# Editing a minibinder against a Piscirickettsia salmonis protein

The target was a pentapeptide repeat-containing protein from Piscirickettsia salmonis.

Target sequence: MVRTREEVICEIERARNSLGRAARINLTGWNLESVNLSGLNLSGARLCGAKLCFANLSGSYLKQIDLSGADLSGANLSAVDLHRAKLVGANLEEVNFNYANLYKADLSDVVSFHRAEFDHTILVDARLGRADLRQTNVSDAVFRLADLSYELGSLIMGRRQPNVPLIIGDSYIALNE

Starting minibinder: DELERKIEAIKKNIKSYMADGPLTEEDIDELLIIMAAFLGPEFERLSYKEQVKFLRKLKKEVQ

Modelled complex:
């Protein structure tokens, strides 16, 4: 059964009014397909395994959110703050991350980045282990690769796009058009 | 334009970092990394003092 924006707001309010262990927003396994979650503060929430296909999360606050194993295919995450978010094993097919902040986010074992967009996305110190960036838009993305497998790292640097940004310490280089 | 979108993205990040209270020293350092990522070499050539001054200018604009 698909949950609603109002049910999410109710859980946010429940967590804010709770004491002790119950204070964390918990949407684990919720079906939020196509739901409008824009503008909500879900920072630190647990959404492990949630169904968020085609959800609108633009304008929301998502720092330190746990989206491990979530299905985010087609979701709009443009310009959101996802720093230190956990996206381990998530499905990010066709996700819009344009202008999003993924600083120190964990994107290890992501199931798919197919057709995802990373235009002006901050990926400094993000973990991208086993990431497959084929057929993705990485124009003007900023990388610092903290944890790539050797083979995937070589593939990205030598094959994917001639304009893949160079990552040099804390510095970055945008792709030339 | 593209610069305007970058400034708005930076302002949104400042607002997000401030949601939990005043910016800590660690928050400032992370925001400077974020600003460098959006603004590029021209921002990176600024001294730390100048970078913090620009961050504080944008912080006032989101308050």
């Amino acid at each position: 059964m698909v949950r609603t924006r109002e049910e999410v707001i109710c859980e946010i309010e429940r967590a804010r009014n709770s004491l002790g262990r119950a204070a964390r927003i918990n949407l684990t396994g919720w079906n939020l397909e196509s739901v409008n979650l824009s503008g909500l503060n879900l920072s630190g929430a647990r959404l492990c395994g949630a169904k968020l296909c085609f959800a609108n999360l633009s304008g929301s606050y998502l720092k330190q959110i746990d989206l491990s194993g979530a299905d985010l295919s087609g979701a709009n995450l443009s310009a959101v703050d996802l720093h230190r978010a956990k996206l381990v094993g998530a499905n990010l097919e066709e996700v819009n991350f344009n202008y999003a902040n993924l600083y120190k986010a964990d994107l290890s074992d992501v199931v798919s980045f197919h057709r995802a967009e990373f235009d002006h996305t901050i990926l400094v110190d993000a973990r991208l282990g086993r990431a497959d960036l084929r057929q993705t838009n990485v124009s003007d993305a900023v990388f610092r690769l903290a944890d790539l497998s050797y083979e995937l790292g070589s593939l990205i640097m030598g094959r994917r796009q001639p304009n893949v940004p160079l990552i040099i310490g804390d510095s970055y280089i945008a792709l030339n058009e | 334009d593209e610069l305007e979108r970058k400034i708005e993205a930076i302002k949104k990040n400042i607002k997000s970092y401030m949601a939990d209270g005043p910016l800590t020293e660690e928050d400032i350092d992370e925001l400077l990394i974020i600003m460098a990522a959006f603004l590029g070499p021209e921002f990176e050539r600024l001294s730390y003092k100048e970078q913090v001054k620009f961050l504080r200018k944008l912080k006032k604009e989101v308050q």

Nothing was measured in a lab: every structure and effect below is a computed prediction.

## A37→I

When A37→I was introduced into the binder's second helix, predicted binding loosened. Alanine had rested against the target's I122 and V142, whereas this candidate could not be placed reliably. The branched isoleucine may have been too bulky. The starting design remained the incumbent, the best design so far.

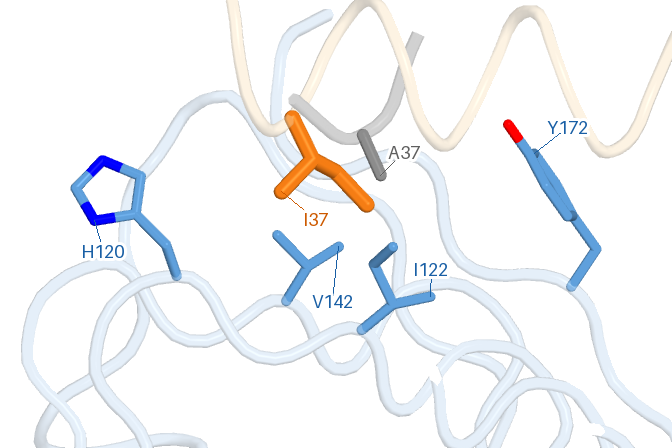
A37→I near target I122 and V142, with the old side chain gray, the new one orange and target residues blue. Only one of the repeated predictions is pictured each time, with dashes for its possible hydrogen bonds; the description keeps to bonds found in a majority of the models.

## S16→A

The predicted binding verdict on S16→A, in the binder's first helix: worsened. Serine had touched target Y61 and hydrogen-bonded to D81, while its backbone bonded to K63. Alanine gave no dependable docking, plausibly because it lacks the hydroxyl that suited D81. Serine stayed.

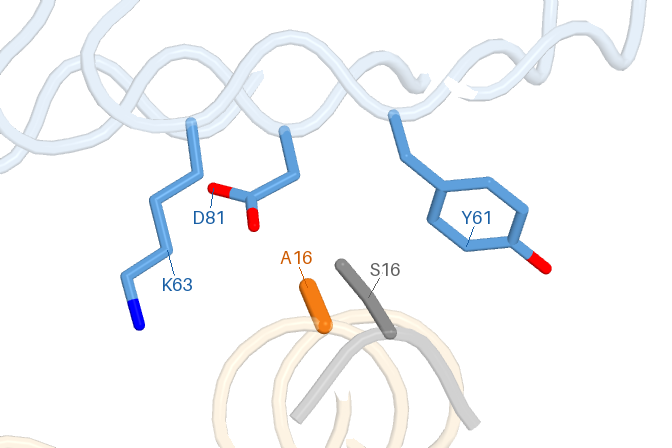
S16→A beside target Y61, K63 and D81.

## K15→M/I34→V

The complex bearing K15→M/I34→V was predicted to be tighter than the incumbent's. Binder position 15, in helix 1, only grazed target Y61 before and after. In helix 2, the smaller valine kept isoleucine's contact with target I122 but lost N101. These contacts did not explain the gain, and neither replacement could be credited alone. Both were carried forward.

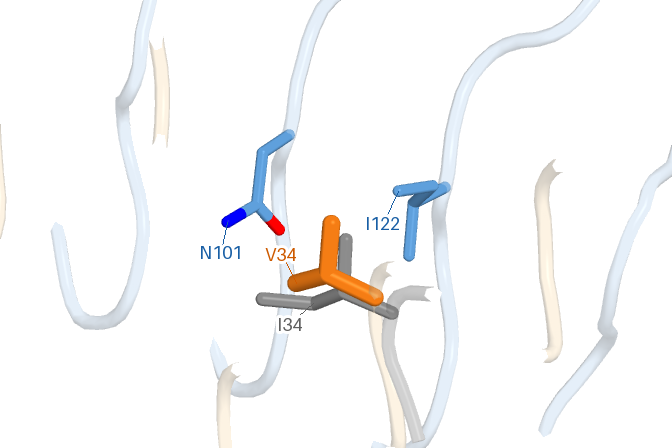
I34→V beside target N101 and I122.

## A9→L/D20→A

Introducing A9→L/D20→A led to looser modelled binding. The binder's A9, in helix 1, had leaned on target Y99, and its loop residue D20 had formed a salt bridge with target K63. No trustworthy arrangement emerged for the candidate, which was dropped. Crowding by leucine, the missing charge or both could have been responsible.

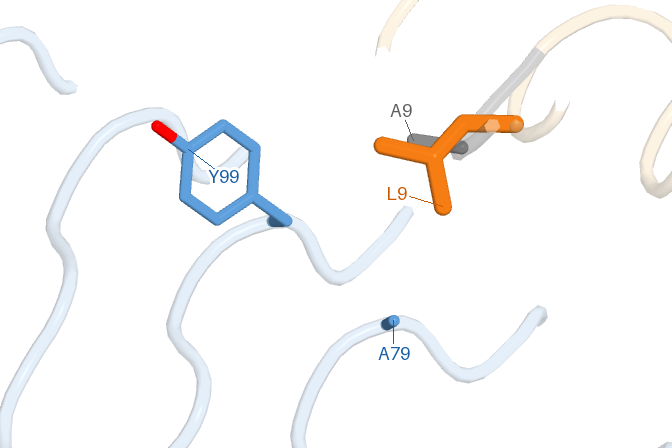
A9→L near target A79 and Y99.

## Y17→F

The computed binding verdict on Y17→F: greatly improved. This helix 1 tyrosine had touched and hydrogen-bonded to target H83. Phenylalanine gave up that bond but lay against both H83 and D81, with a backbone hydrogen bond to target K63.

Elsewhere, binder K6, N13 and V34 gained contacts with target Y99, D81 and N101 respectively, while binder A9 lost Y99. Shedding the hydroxyl may have let the ring and its neighbors settle better. This candidate became the incumbent.

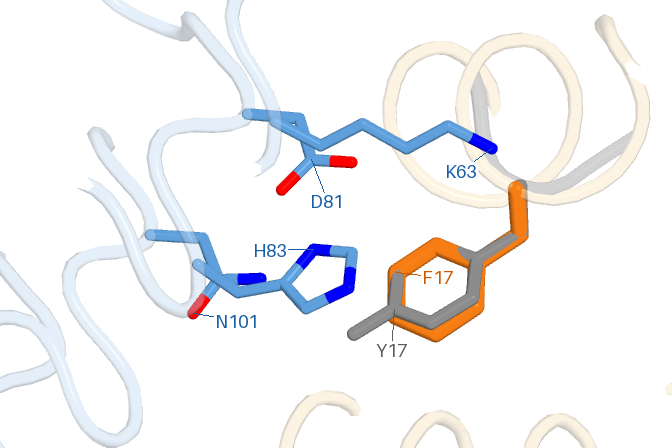
Y17→F among target K63, D81, H83 and N101.

## A19→Y/A37→S

With A19→Y/A37→S, the complex was expected to be far looser than with the incumbent. Binder A19, in helix 1, had met target Y61, and A37, in helix 2, had met target I122. The candidate's position on the target was uncertain. A large ring may have crowded the first site, or a polar hydroxyl may have suited the greasy second one poorly. Neither was kept.

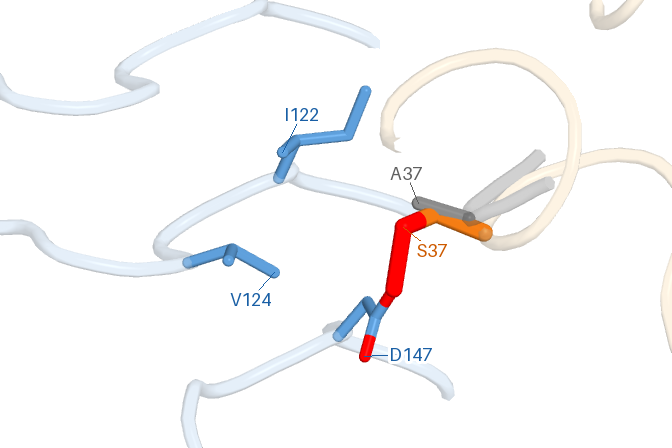
A37→S near target I122, V124 and D147.

## K12→F

Once K12→F went into helix 1, predicted binding tightened. Lysine had merely brushed the target's G59, Y61 and A79, but phenylalanine nestled against G59, S60, Y61 and V80. A flat, rigid ring probably covered this loop surface better than a flexible, charged chain. The replacement joined the incumbent.

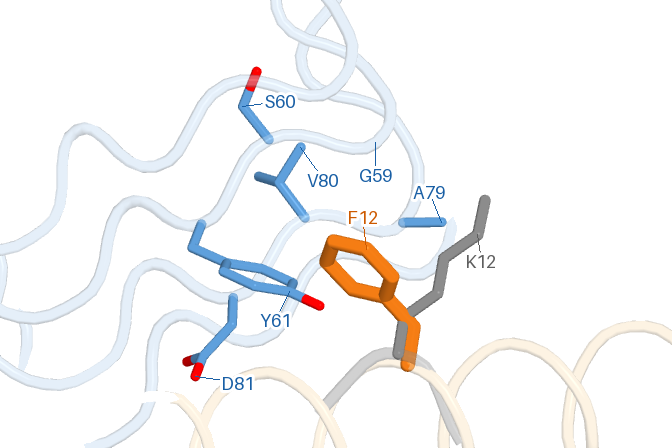
K12→F beside target G59, S60, Y61, A79 and V80.

## F38→L

The modelled binding verdict on F38→L, in helix 2: worsened. Phenylalanine had spanned target Y99 and I122, while leucine reached only I122. Binder I33 gained target V124, but binder K6, N13 and V34 lost target H120, D81 and N101 respectively. Hydrophobicity without the ring's reach seemed insufficient, and F38 stayed.

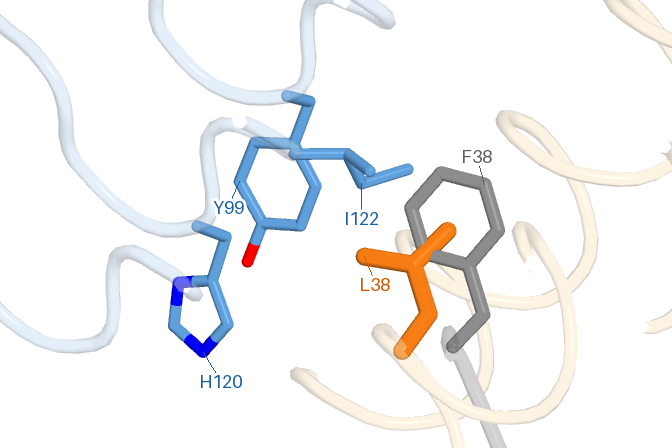
F38→L near target Y99, H120 and I122.

## F12→D/F17→N

The candidate bearing F12→D/F17→N was predicted to form a much looser complex than the incumbent. In helix 1, F12 had covered the patch around target Y61, and F17 had lain against target H83. With two small polar side chains there, no convincing docking remained. Lost aromatic packing was a likely cause, though each position's share was unknown. Both rings were retained.

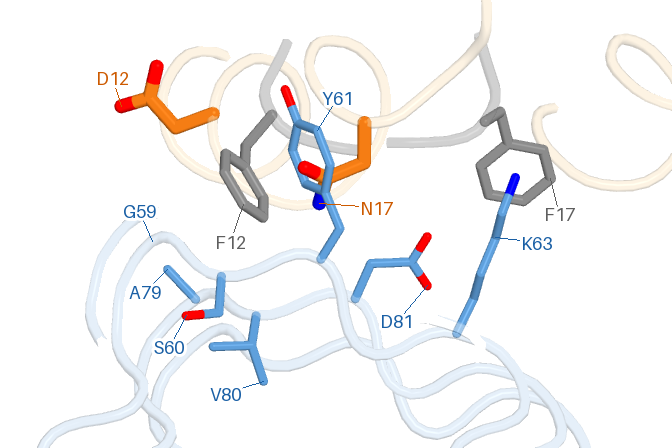
F12→D/F17→N laid onto the earlier design's pose, near target G59, Y61, K63 and D81.

## L3→R/A37→G

Introducing L3→R/A37→G brought tighter computed binding. Binder position 3, in helix 1, had no lasting contact with the target in either form. In helix 2, glycine only skimmed target I122, where alanine had pressed against it. Removing a methyl group might have eased a close fit, but the contacts gave no clear explanation, and arginine could also have contributed. Both entered the incumbent.

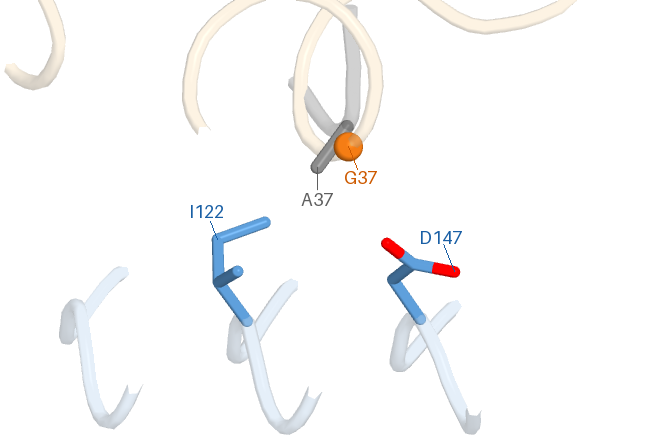
A37→G near target I122 and D147.

## F38→A

The predicted binding verdict on F38→A: greatly worsened. Alanine at this helix 2 site lost target Y99 and scarcely reached I122. Together with the milder setback from leucine, this suggested that the less of the space the side chain filled, the more the interface suffered. The incumbent stood.

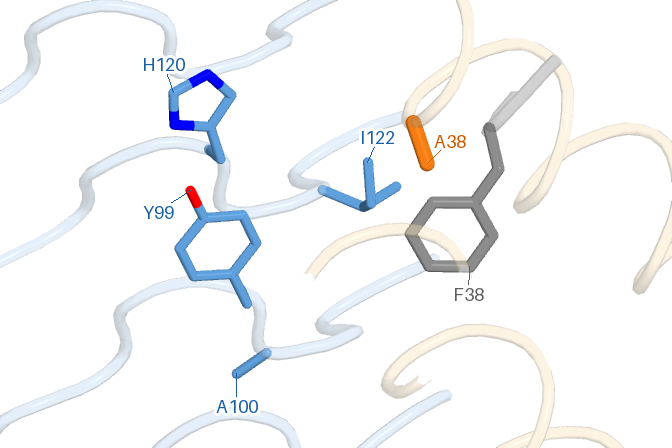
F38→A near target Y99, A100, H120 and I122.

## M18→A

The complex bearing M18→A was predicted to be about as tight as the incumbent's. Although it sat next to the binder's F17 in helix 1, neither methionine nor alanine engaged the target consistently, so there was presumably little to lose. The replacement was not adopted.

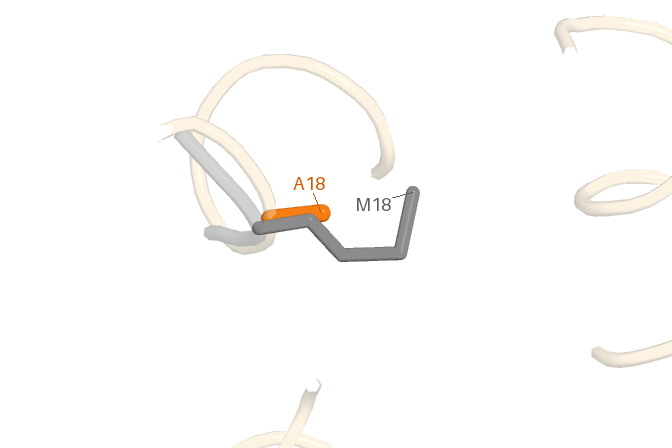
M18→A, with no target residue close enough to be drawn.

## E30→D/Y48→R

When E30→D/Y48→R was introduced, modelled binding held steady. In helix 2, the shorter aspartate preserved glutamate's salt bridge to target R84 and its contact with Y103, which binder V34 now also touched. Binder position 48, in helix 4, had no stable target partner either way. Keeping the charge at 30 may have sufficed, but the incumbent stayed.

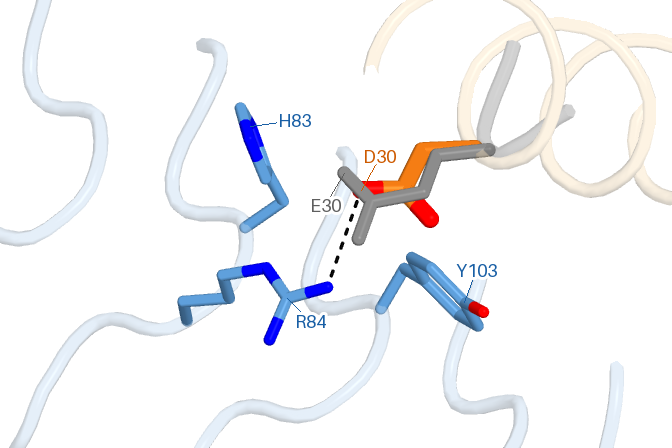
E30→D beside target H83, R84 and Y103.

## E2→K/D20→R

The computed binding verdict on E2→K/D20→R: much worse. Binder E2, at the start of helix 1, had touched and hydrogen-bonded to target H120, and the loop's D20 had paired with target K63. With both charges reversed, the candidate found no reliable placement and was discarded. Repulsion between arginine and K63 was a plausible cause, though it was not isolated.

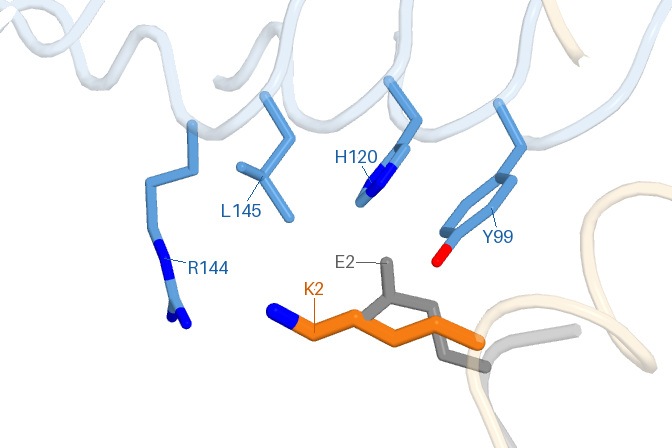
E2→K near target Y99, H120, R144 and L145.

## F12→L/N13→Q

With F12→L/N13→Q in helix 1, the complex was expected to be looser than with the incumbent. Leucine abandoned the ring's patch and just brushed target A79. Glutamine kept asparagine's contacts with target D81 and N101, including the hydrogen bond to N101, and added one to the backbone of V80. Binder A9 also regained target Y99. Losing the ring may have outweighed these additions, but neither replacement was tested alone, and neither was kept.

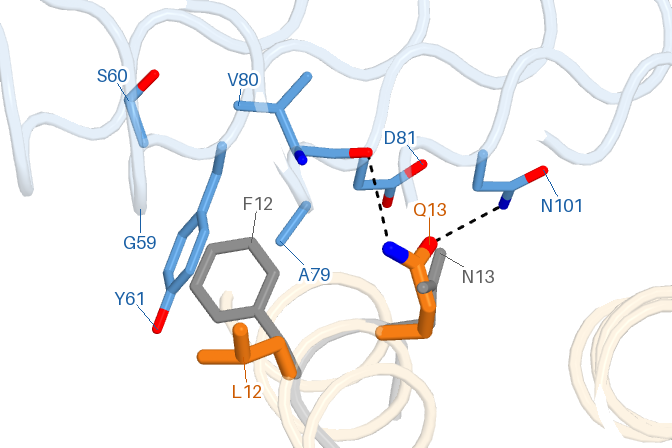
F12→L/N13→Q among target Y61, A79, V80, D81 and N101.

## E30→D/K53→A

Introducing E30→D/K53→A left predicted binding about the same. Aspartate in helix 2 again held target R84 and Y103, and binder V34 again picked up Y103. Position 53, in the binder's fourth helix, made no persistent contact before or after. Either acid appeared to serve at 30, and the incumbent was unchanged.

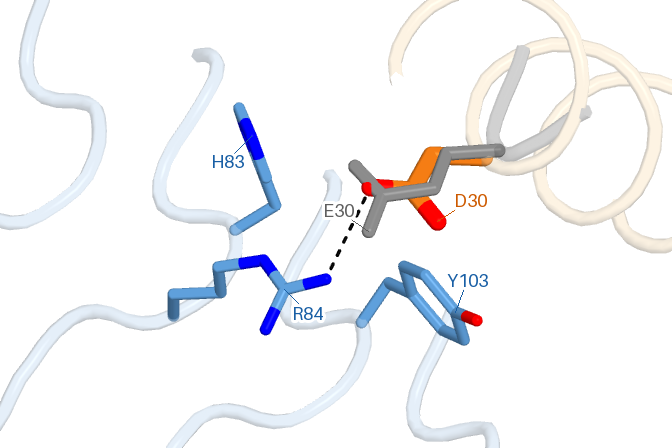
E30→D with target H83, R84 and Y103.

## F17→Q

The modelled binding verdict on F17→Q, in helix 1: worsened. Glutamine hydrogen-bonded to target H83 but lost the ring's packing there and the backbone bond to target K63. Tyrosine had also bonded to H83 and trailed phenylalanine, so this site seemed to prefer a nonpolar ring to a polar partner. F17 stayed.

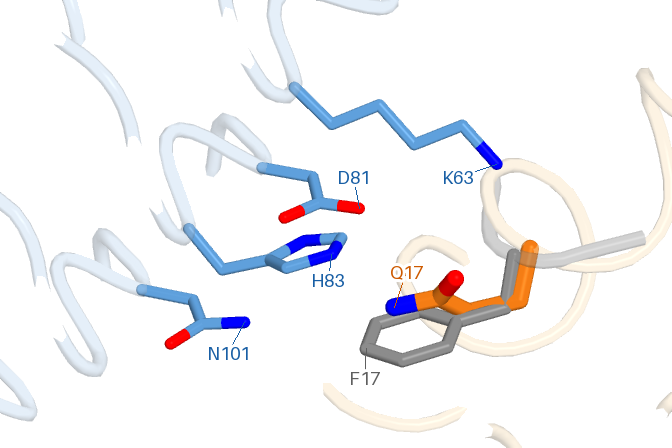
F17→Q among target K63, D81, H83 and N101.

## S16→H

The complex bearing S16→H was predicted to be far looser than the incumbent's. Serine had fitted among target Y61, K63 and D81, while histidine left the docking unresolved. Since alanine had also fared worse, this helix 1 site probably needed both small size and a hydrogen-bond donor. The candidate was set aside.

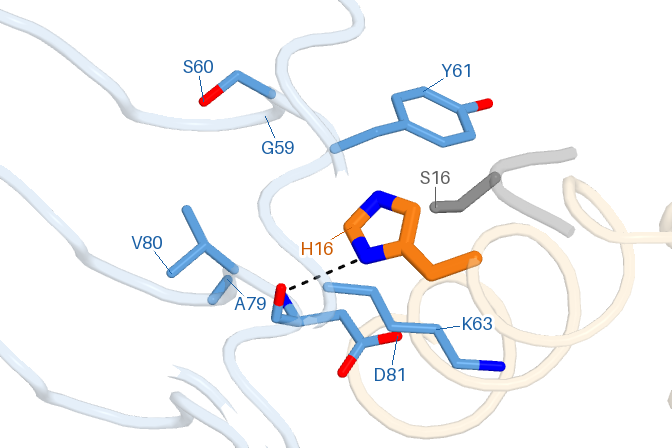
S16→H near target Y61, K63 and D81.

## E2→L

When E2→L went into helix 1, computed binding held steady. Leucine still lay against target H120 but could not make glutamate's hydrogen bond, which suggested that the bond contributed little. The incumbent kept E2.

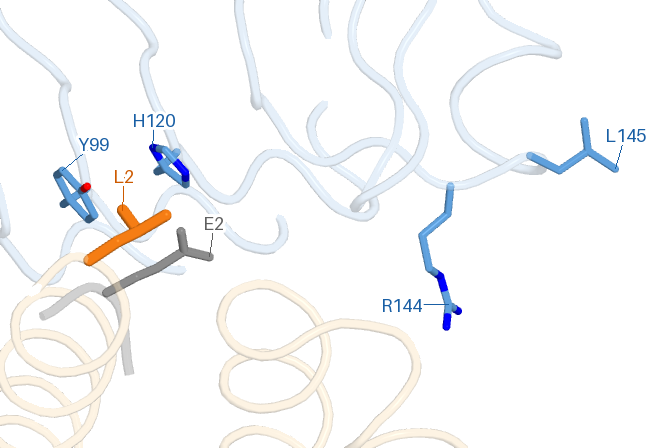
E2→L near target Y99, H120, R144 and L145.

## The final design

The best design overall carried L3→R/K12→F/K15→M/Y17→F/I34→V/A37→G. It was predicted to bind far better than the start, with a confidently modelled interface.

Final sequence: DERERKIEAIKFNIMSFMADGPLTEEDIDELLIVMAGFLGPEFERLSYKEQVKFLRKLKKEVQ

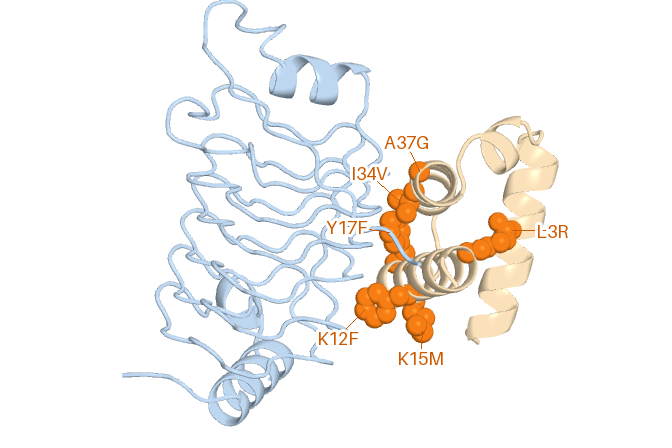
The whole final complex, with the target pale blue, the binder pale orange and side chains that differ from the start as orange spheres.

## What this target wanted from a binder

The predictions favored three phenylalanines against the target's loops: binder F12 on the patch around Y61, F17 on H83, and F38 across Y99 and I122. They also favored a small hydroxyl side chain at binder position 16, facing target D81, where neighboring binder N13 also made contact while hydrogen-bonding to target N101.

The favored design paired binder D20 with target K63, and binder E26 and E30 with target R84, with either acid tolerated at 30. Both candidates that removed D20 fared worse, though each carried a second replacement. Binder I33 supplied hydrophobic contact with target Y103 and V124, while positions 2, 18, 48 and 53 tolerated changes.

The predictions argued against shrinking the rings or making them polar, removing or enlarging the serine side chain at 16, adding bulk at 37 and, more tentatively, giving up the negative charge at 20.